A binder at this site had to satisfy two kinds of chemistry at once: an exposed strand edge that offered backbone hydrogen bonds, and a neighboring patch of leucines rimmed by charged side chains. The target was a methyltransferase family protein from Murinocardiopsis flavida.

Target sequence: MIGDAFGQILQRCWDAGVVPGAAFEVIEREDGYVGVNDALCYFTPFEELTPLDLWACEQVNGRALDIGCGAGRHSPAVQALGHETVGMDSSAGAVRVARERGVTALVGTFEDVPLNLGPFGSLLLLGNNLGLLGGRDNARAALERLAGAVGPGTRLVGSESPTLRTLHDVE

Starting 72-residue minibinder: MVKIKERQKGDTLMIALENEDVSEEDKILFLLEFFIAMAEIIRDYNDDDDDDDEIEELIEDLKAIREEYENN

In silico complex, binder last:
């Protein structure tokens, strides 16, 4: 979809060499609030991940499906810990950047979870993914699809920040 | 059946669950436990905020779906 502002912001930051101030995510809410987020945060190097992000990567079991992978911020750490990863994100631009960084990634939403590649040892939902479950019918459909990627021993690892600014936090 | 590990630092919440179930219905309940736990913790973190109608609606929807699966 041409309305991929997130992917354009990531591509701009990536093309500039992942430096502060290269690209900004602008978030507008229905109440008129305008937030600005430096896209650099989506490219945190493995050695600079927070202890919580590292803890999340350490929970991974088997092959991981990273849902909402963005430009692949967590994949280097998960791979360094010895796990294959498959990323997915609805932003084609994000997936392109992830692929340029060497991450195996697919374009898609919850509807496109690659059941033929499952079940996975881990599902990662890192970064404000609750908004994707909006609406009861949509949530039911997403849960049913995700269940197909789950097997015995599959770990779900998720994170949310009440104050994180993402495209999913708007309005 | 389901094991939960929670961590919180600042305003970021982390949850990890391990699935023990094999039936499709029980896998859906496993996912629901994960998402409801996340949503309730975030709601409780912001318990003074009257503008959390989105999170309350999500919790209501997820619990309604859970009842559907628990009653089958």
């Amino acid at each position: 979809m041409i309305g991929d502002a997130f992917g354009q912001i990531l591509q701009r930051c990536w093309d500039a060499g992942v430096v502060p101030g290269a690209a900004f995510e602008v978030i507008e809410r229905e109440d008129g609030y305008v937030g600005v987020n430096d896209a650099l945060c989506y490219f945190t190097p493995f050695e600079e991940l927070t202890p919580l992000d590292l803890w999340a990567c350490e929970q991974v079991n088997g092959r991981a499906l990273d849902i909402g992978c963005g430009a692949g911020r967590h994949s280097p750490a998960v791979q360094a810990l010895g796990h294959e990863t498959v990323g997915m994100d609805s932003s084609a631009g994000a997936v392109r950047v992830a692929r340029e960084r060497g991450v195996t990634a697919l374009v898609g939403t919850f509807e496109d979870v690659p059941l033929n590649l499952g079940p996975f040892g881990s599902l990662l939902l890192l970064g404000n993914n609750l908004g994707l479950l909006g609406g009861r019918d949509n949530a039911r459909a997403a849960l049913e699809r995700l269940a197909g990627a789950v097997g015995p021993g599959t770990r779900l690892v998720g994170s949310e920040s009440p104050t994180l600014r993402t495209l999913h936090d708007v309005e | 059946m389901v094991k939960i590990k929670e961590r919180q630092k600042g305003d970021t919440l982390m949850i990890a669950l391990e699935n023990e179930d094999v039936s499709e219905e029980d896998k859906i309940l496993f996912l629901l436990e994960f998402f409801i736990a996340m949503a309730e913790i975030i709601r409780d973190y912001n318990d003074d905020d009257d503008d959390d109608d989105e999170i309350e609606e999500l919790i209501e929807d997820l619990k309604a779906i859970r009842e559907e699966y628990e009653n089958n």

The binder's second strand paired with the target around Leu156 and Gly158, its first helix covered the leucines, and its second helix reached Arg136 and Arg140. All structures and binding changes here were computational predictions, not measurements. Each variant was compared with the baseline, the best design up to that point.

## Variant 1

In Met14Glu/Asp49Tyr/Asp50Tyr, the binder's strand methionine had rested against target Leu52, Trp55, Ala56 and Ser159, while neither loop aspartate had a lasting contact. The variant ranked better and became the baseline.

The binder repositioned, and Glu14 formed a salt bridge with target Arg155. Tyr49 met target Ile27, Asn128 and Leu164, and Tyr50 hydrogen-bonded to the Gly131 backbone. Charge pairing and a newly engaged loop may both have contributed.

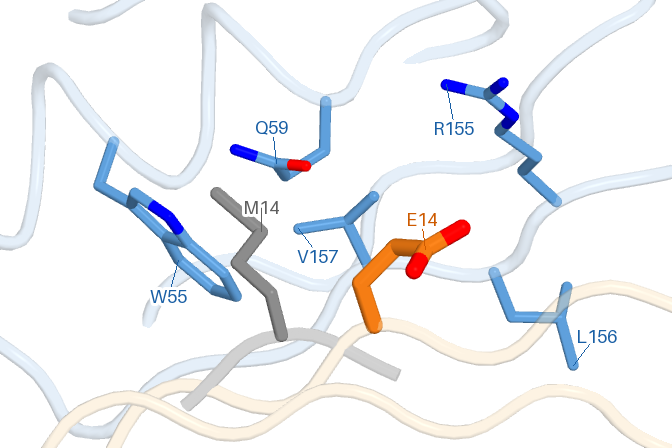
Met14Glu near target Trp55, Gln59 and Arg155, with the old binder overlaid on the new pose, the old side chain gray, the new orange and target residues blue. Dashes in these pictures mark polar contacts in a single prediction; the description keeps to bonds found in a majority of the models.

## Variant 2

Val22Ile/Tyr45Arg/Tyr50Asp changed a valine touching target Pro152, a tyrosine grazing Glu160 and Glu171, and the tyrosine bonded to Gly131. Together they were predicted to be harmless but no help, so the baseline stayed.

Ile22 added target Gly151 and Arg45 bonded to the Glu160 backbone, while Asp50 lost contact. Gains and losses may have cancelled.

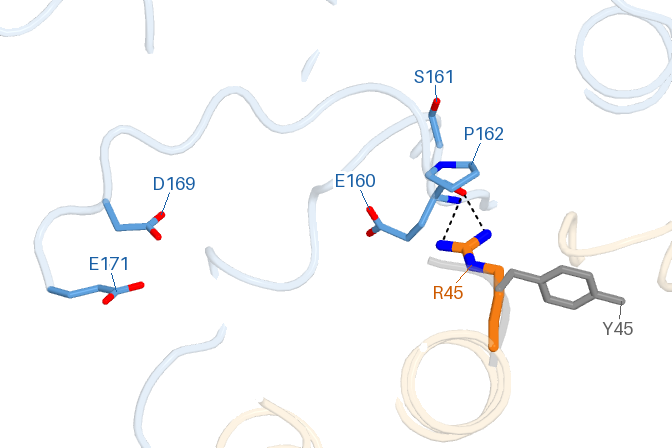
Tyr45Arg beside target Glu160 and Glu171.

## Variant 3

Before Leu17Asp/Ile28Met/Leu62Val, binder Leu17 had made backbone bonds to target Gly153 and Thr154, Ile28 had touched Leu143, Glu144 and Ala147, and Leu62 had only brushed the surface. This variant ranked lower.

Met28 kept the same partners and Val62 remained marginal. Asp17 lost the backbone bonds, suggesting a frayed end to the strand pairing.

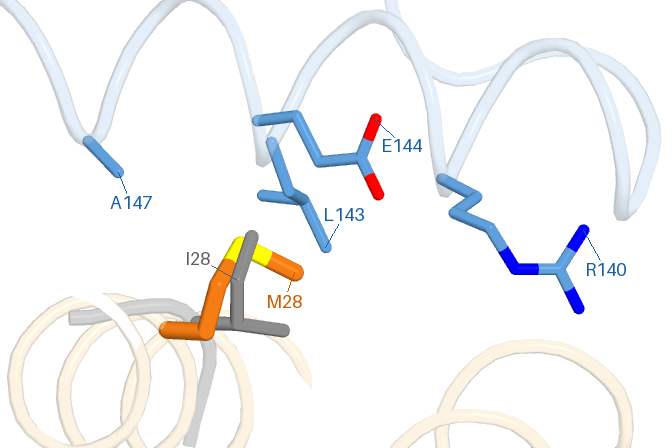
Ile28Met with target Leu143, Glu144 and Ala147.

## Variant 4

Asp11Ile/Met38Phe/Asn46Ser replaced an aspartate paired with target Arg165 but close to Glu160, a methionine lying on Gly158 and Ser159, and an unengaged asparagine. The modelled interaction got weaker.

Ile11 made a backbone bond to target Glu160, Phe38 met Leu130 and Ser159, and Ser46 stayed free. Removing a like-charge encounter perhaps failed to repay the lost salt bridge or the added bulk.

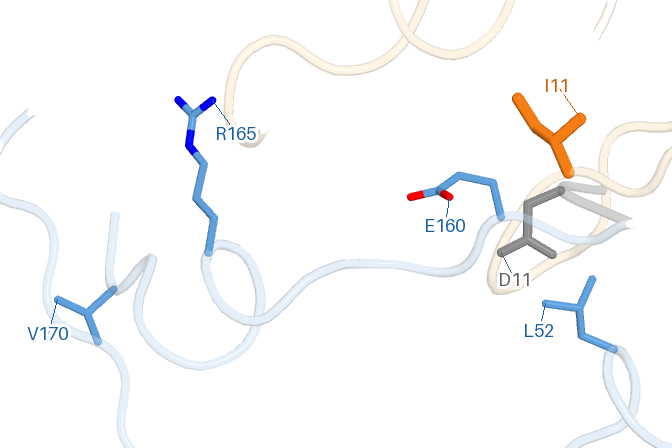
Asp11Ile near target Glu160 and Arg165.

## Variant 5

Lys27Glu/Ile28Pro/Phe34Tyr altered the first helix. Lys27 had touched target Ala147 and bonded to the Val150 backbone, Ile28 had lain beside Leu143, and Phe34 had covered Leu125 and Leu156 through Gly158. The combination was computed to be strongly unfavorable.

The binder moved, Glu27 lost the hydrogen bond and Pro28 disengaged, though Tyr34 kept most contacts. Proline can disrupt a helix, and a hydroxyl may have suited the nonpolar patch poorly.

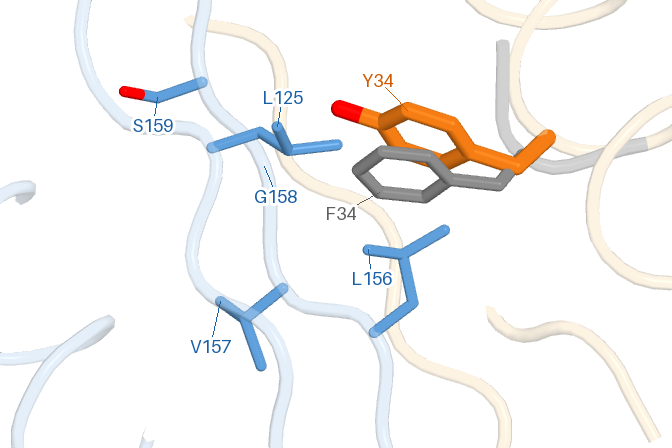
Phe34Tyr with target Leu125, Leu156 and Gly158.

## Variant 6

Glu14Asp/Phe34Ile/Glu54Ser changed the binder's partner for target Arg155, the ring over Leu125, and a glutamate close to the like-charged Glu30. It ranked worse.

Asp14 preserved the salt bridge and Ser54 removed the like-charge pairing, but Ile34 reached only target Leu156. Reduced coverage seemed the likeliest cost, even with a hydrophobic replacement.

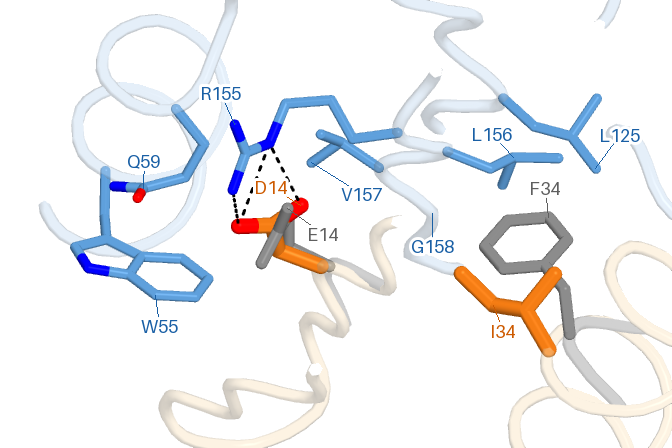
Glu14Asp and Phe34Ile with target Trp55, Leu125, Arg155 and Leu156.

## Variant 7

In Leu31Tyr/Tyr45Glu/Leu62Val, the binder's Leu31 had nestled among target Leu143, Leu146, Ala147, Val150 and Leu156, whereas the other residues were peripheral. The set was predicted to be very harmful.

Tyr31 added target Leu123 and a bond to the Leu146 backbone, and Glu45 and Val62 remained marginal. However, binder Phe35 lost target Leu125 and Leu146, so the larger ring may have displaced its neighbor.

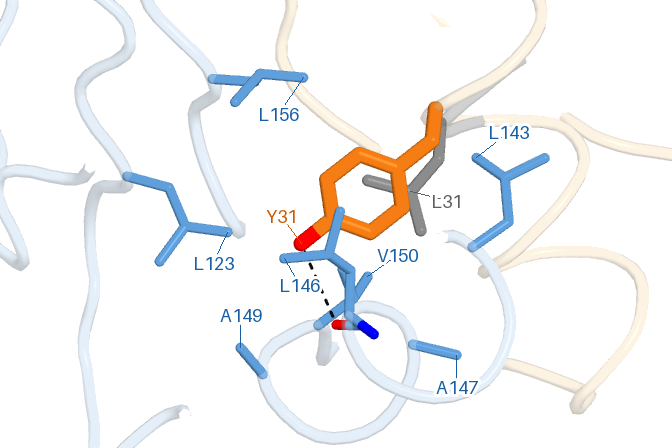
Leu31Tyr among target Leu123, Leu143, Leu146 and Val150.

## Variant 8

Gln8Arg/Glu14Ile/Phe30Asn replaced a glutamine skimming target Trp55, the glutamate paired with Arg155, and a ring against Val150, Thr154 and Leu156. The result ranked below the baseline.

The binder resettled, with Ile14 taking the starting methionine's partners. Arg8 only grazed target Leu52, and Asn30 scarcely reached Leu156. Losing the salt bridge, the aromatic cover or both could explain the decline.

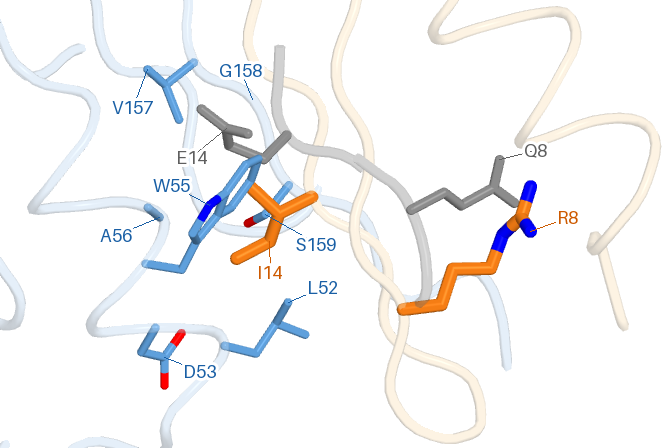
Glu14Ile and Gln8Arg near target Leu52, Trp55 and Ala56, with the old binder overlaid on the new pose.

## Variant 9

Lys27Phe/Phe30Trp/Asp48Arg changed both the lysine and the ring beside target Val150, plus a loop aspartate touching Arg29 and Tyr33. The modelled interaction became much weaker.

In an altered pose, Phe27 retained nonpolar contact without the hydrogen bond, Trp30 had no lasting partner, and Arg48 made only glancing contacts. Tryptophan was perhaps too large, and arginine near target Arg29 may have been repelled.

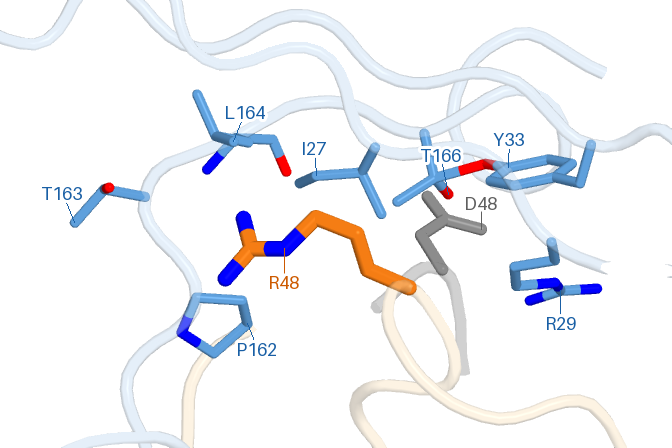
Asp48Arg near target Ile27, Arg29 and Tyr33.

## Variant 10

With Phe34Arg/Tyr45Phe/Glu54Gly, the affected residues were the ring spanning target Leu125 and the strand, the peripheral tyrosine, and the glutamate near target Glu30. This variant ranked far lower.

The binder shifted and Arg34 retained only target Leu156, while Phe45 stayed marginal and Gly54 made no contact. A charge on the leucine patch was probably costly, and glycine may have loosened the second helix.

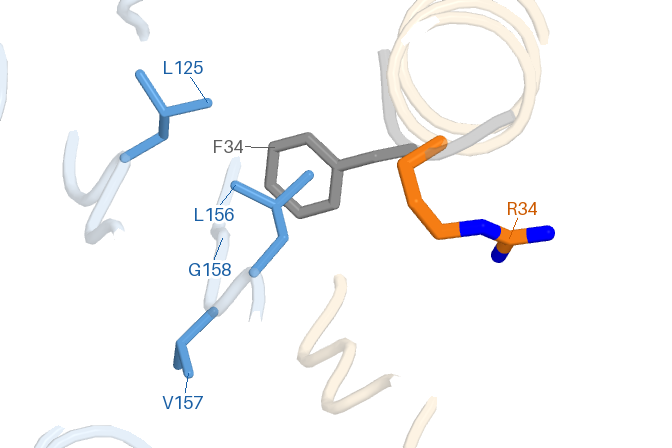
Phe34Arg with target Leu125 and Leu156.

## Variant 11

Asp11Gly/Leu13Val/Phe35Met replaced the partner of target Arg165, a strand residue bonded to Gly158, and a ring surrounded by Leu125, Leu130, Leu133, Leu143 and Leu146. The change was computed to be unfavorable.

Gly11 made a backbone bond to target Glu160 without the salt bridge, and Val13 preserved the strand pairing. Met35 reached only target Leu125 and Leu133, probably leaving the pocket underfilled.

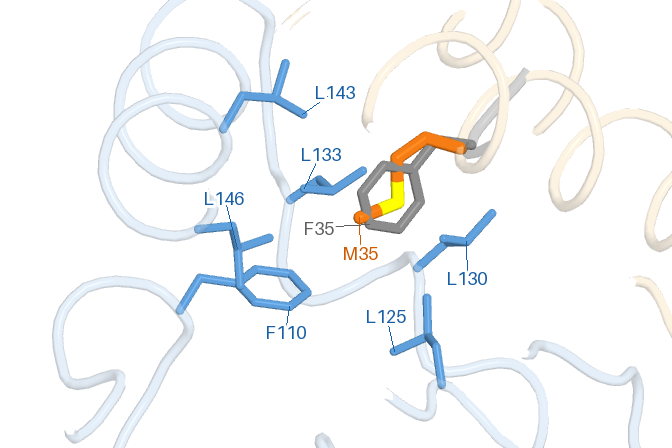
Phe35Met among target Leu125, Leu130, Leu133, Leu143 and Leu146.

## Variant 12

Ile15Gln/Phe30Val/Phe34Lys changed residues that had all touched target Leu156, with Ile15 also bonding to its backbone. The prediction was a much weaker interaction.

Gln15 kept just the backbone bond, Val30 disengaged, and Lys34 touched only target Leu156. The hydrophobic cluster around that leucine appeared largely dismantled.

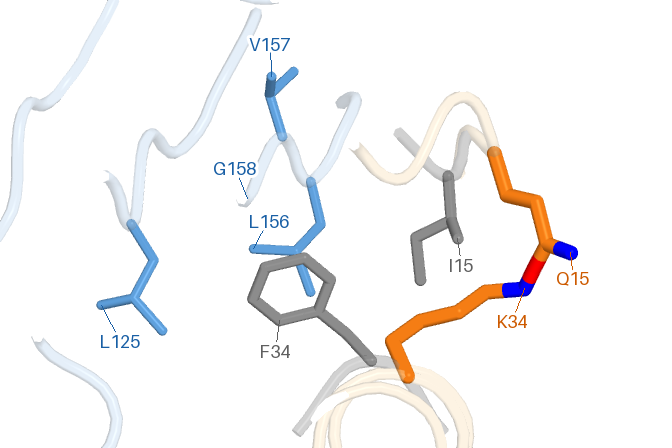
Phe34Lys and Ile15Gln with target Leu125 and Leu156.

## Variant 13

In Gln8Leu/Phe34Gln/Tyr45Phe, binder Phe34 had spanned target Leu125 and the strand, while Gln8 and Tyr45 had made only faint contacts. It ranked far worse.

Leu8 and Phe45 had no lasting partners, and Gln34 retained only target Leu156. Since the other positions had touched so little, this pointed toward the lost ring, without isolating it.

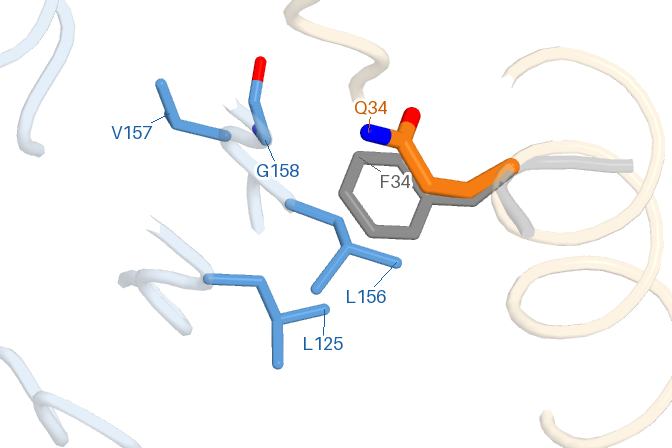
Phe34Gln with target Leu125, Leu156 and Gly158.

## Variant 14

Leu13Tyr/Ile28Gln/Glu54Val replaced the residue paired with target Gly158, the isoleucine against Leu143, Glu144 and Ala147, and the glutamate near Glu30. The replacements were predicted to be harmful overall.

Tyr13 kept the backbone bond, Val54 made no contact, and Gln28 held only target Glu144. The contacts offered no clear explanation, though a polar side chain may have covered this edge less well.

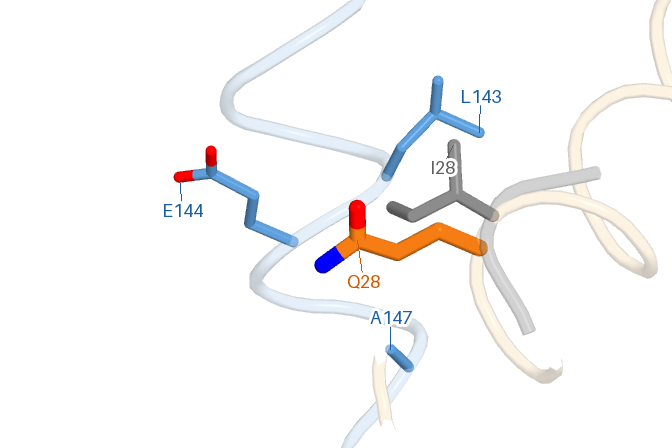
Ile28Gln beside target Leu143, Glu144 and Ala147.

## Variant 15

Before Ile15Leu/Val22Ala/Asp47Ser, binder Ile15 had contacted target Leu156 through backbone and side chain, Val22 had touched Pro152, and Asp47 had skimmed Arg29 and His168. The variant ranked higher and became the baseline.

Leu15 kept only the backbone bond and Ala22 disengaged, but Ser47 hydrogen-bonded to target Asn128 and Glu160. Binder Asp48 and Tyr50 gained bonds to target Tyr33 and the Leu130 backbone, respectively. A better anchored loop was the plausible benefit.

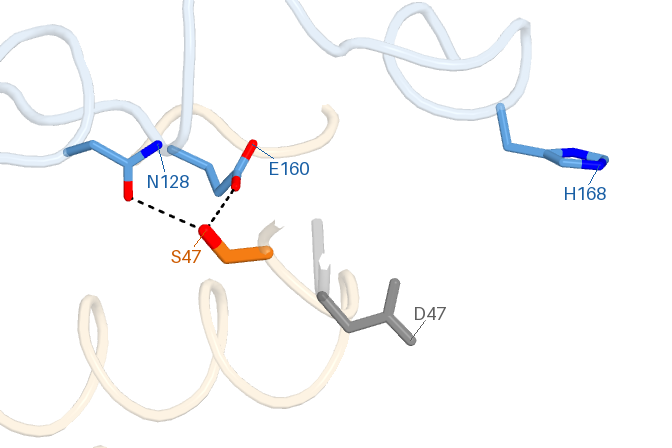
Asp47Ser with target Asn128, Glu160 and His168.

## Variant 16

Glu14Asp/Lys27Glu/Tyr49Leu changed the partner of target Arg155, the lysine bonded to Val150, and the tyrosine against Ile27 and Asn128. The combination was computed to be highly unfavorable.

Asp14 left target Arg155 for Leu52 and Ser161, Glu27 lost the hydrogen bond, and Leu49 only grazed Glu160. Aspartate had kept the salt bridge in variant 6, so its shorter length alone could not explain that loss.

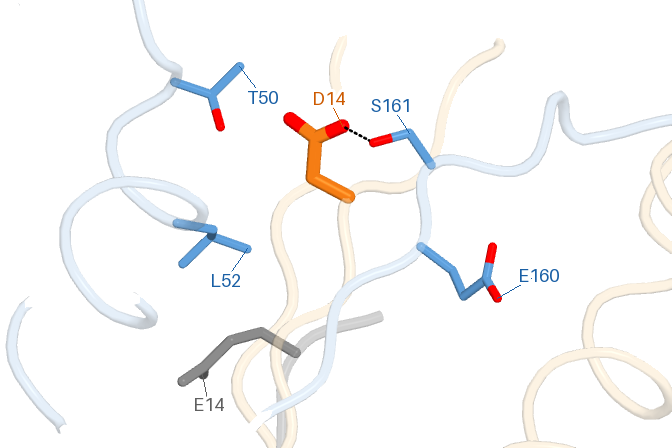
Glu14Asp near target Leu52 and Ser161, with the old binder overlaid on the new pose.

## The design and its site

The best design was variant 15, carrying Met14Glu/Ile15Leu/Val22Ala/Asp47Ser/Asp49Tyr/Asp50Tyr. It ranked above the start, and its interface was predicted with confidence.

Final sequence: MVKIKERQKGDTLELALENEDASEEDKILFLLEFFIAMAEIIRDYNSDYYDDDEIEELIEDLKAIREEYENN

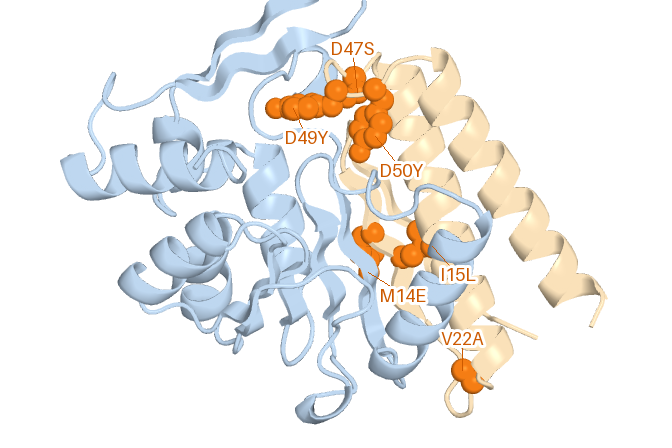
The final complex, with the target pale blue, the binder pale orange and side chains differing from the start as orange spheres.

Because replacements came in groups, individual preferences remained inferences. The predictions favored a hydrophobic first helix, with binder Phe30, Leu31, Phe34 and Phe35 covering the target's leucines and Val150. Every variant that replaced one of these ranked lower, with the most evidence at Phe34. They also favored keeping Ile28, along with Lys27 as a donor to the target's Val150 backbone.

Around that core, the preferred binder paired its backbone with target Thr154, Leu156 and Gly158 and offered Glu14 to Arg155. Its loop presented a small hydroxyl at position 47 and tyrosines at 49 and 50, although Tyr50 was lost in one variant without net cost. Binder Asp61 and Glu68 paired with target Arg136 and Arg140 but went untested. The predictions argued against charged, polar, smaller or bulkier replacements in the core, against proline in the first helix, and against adding contacts at the expense of those already covering the leucines.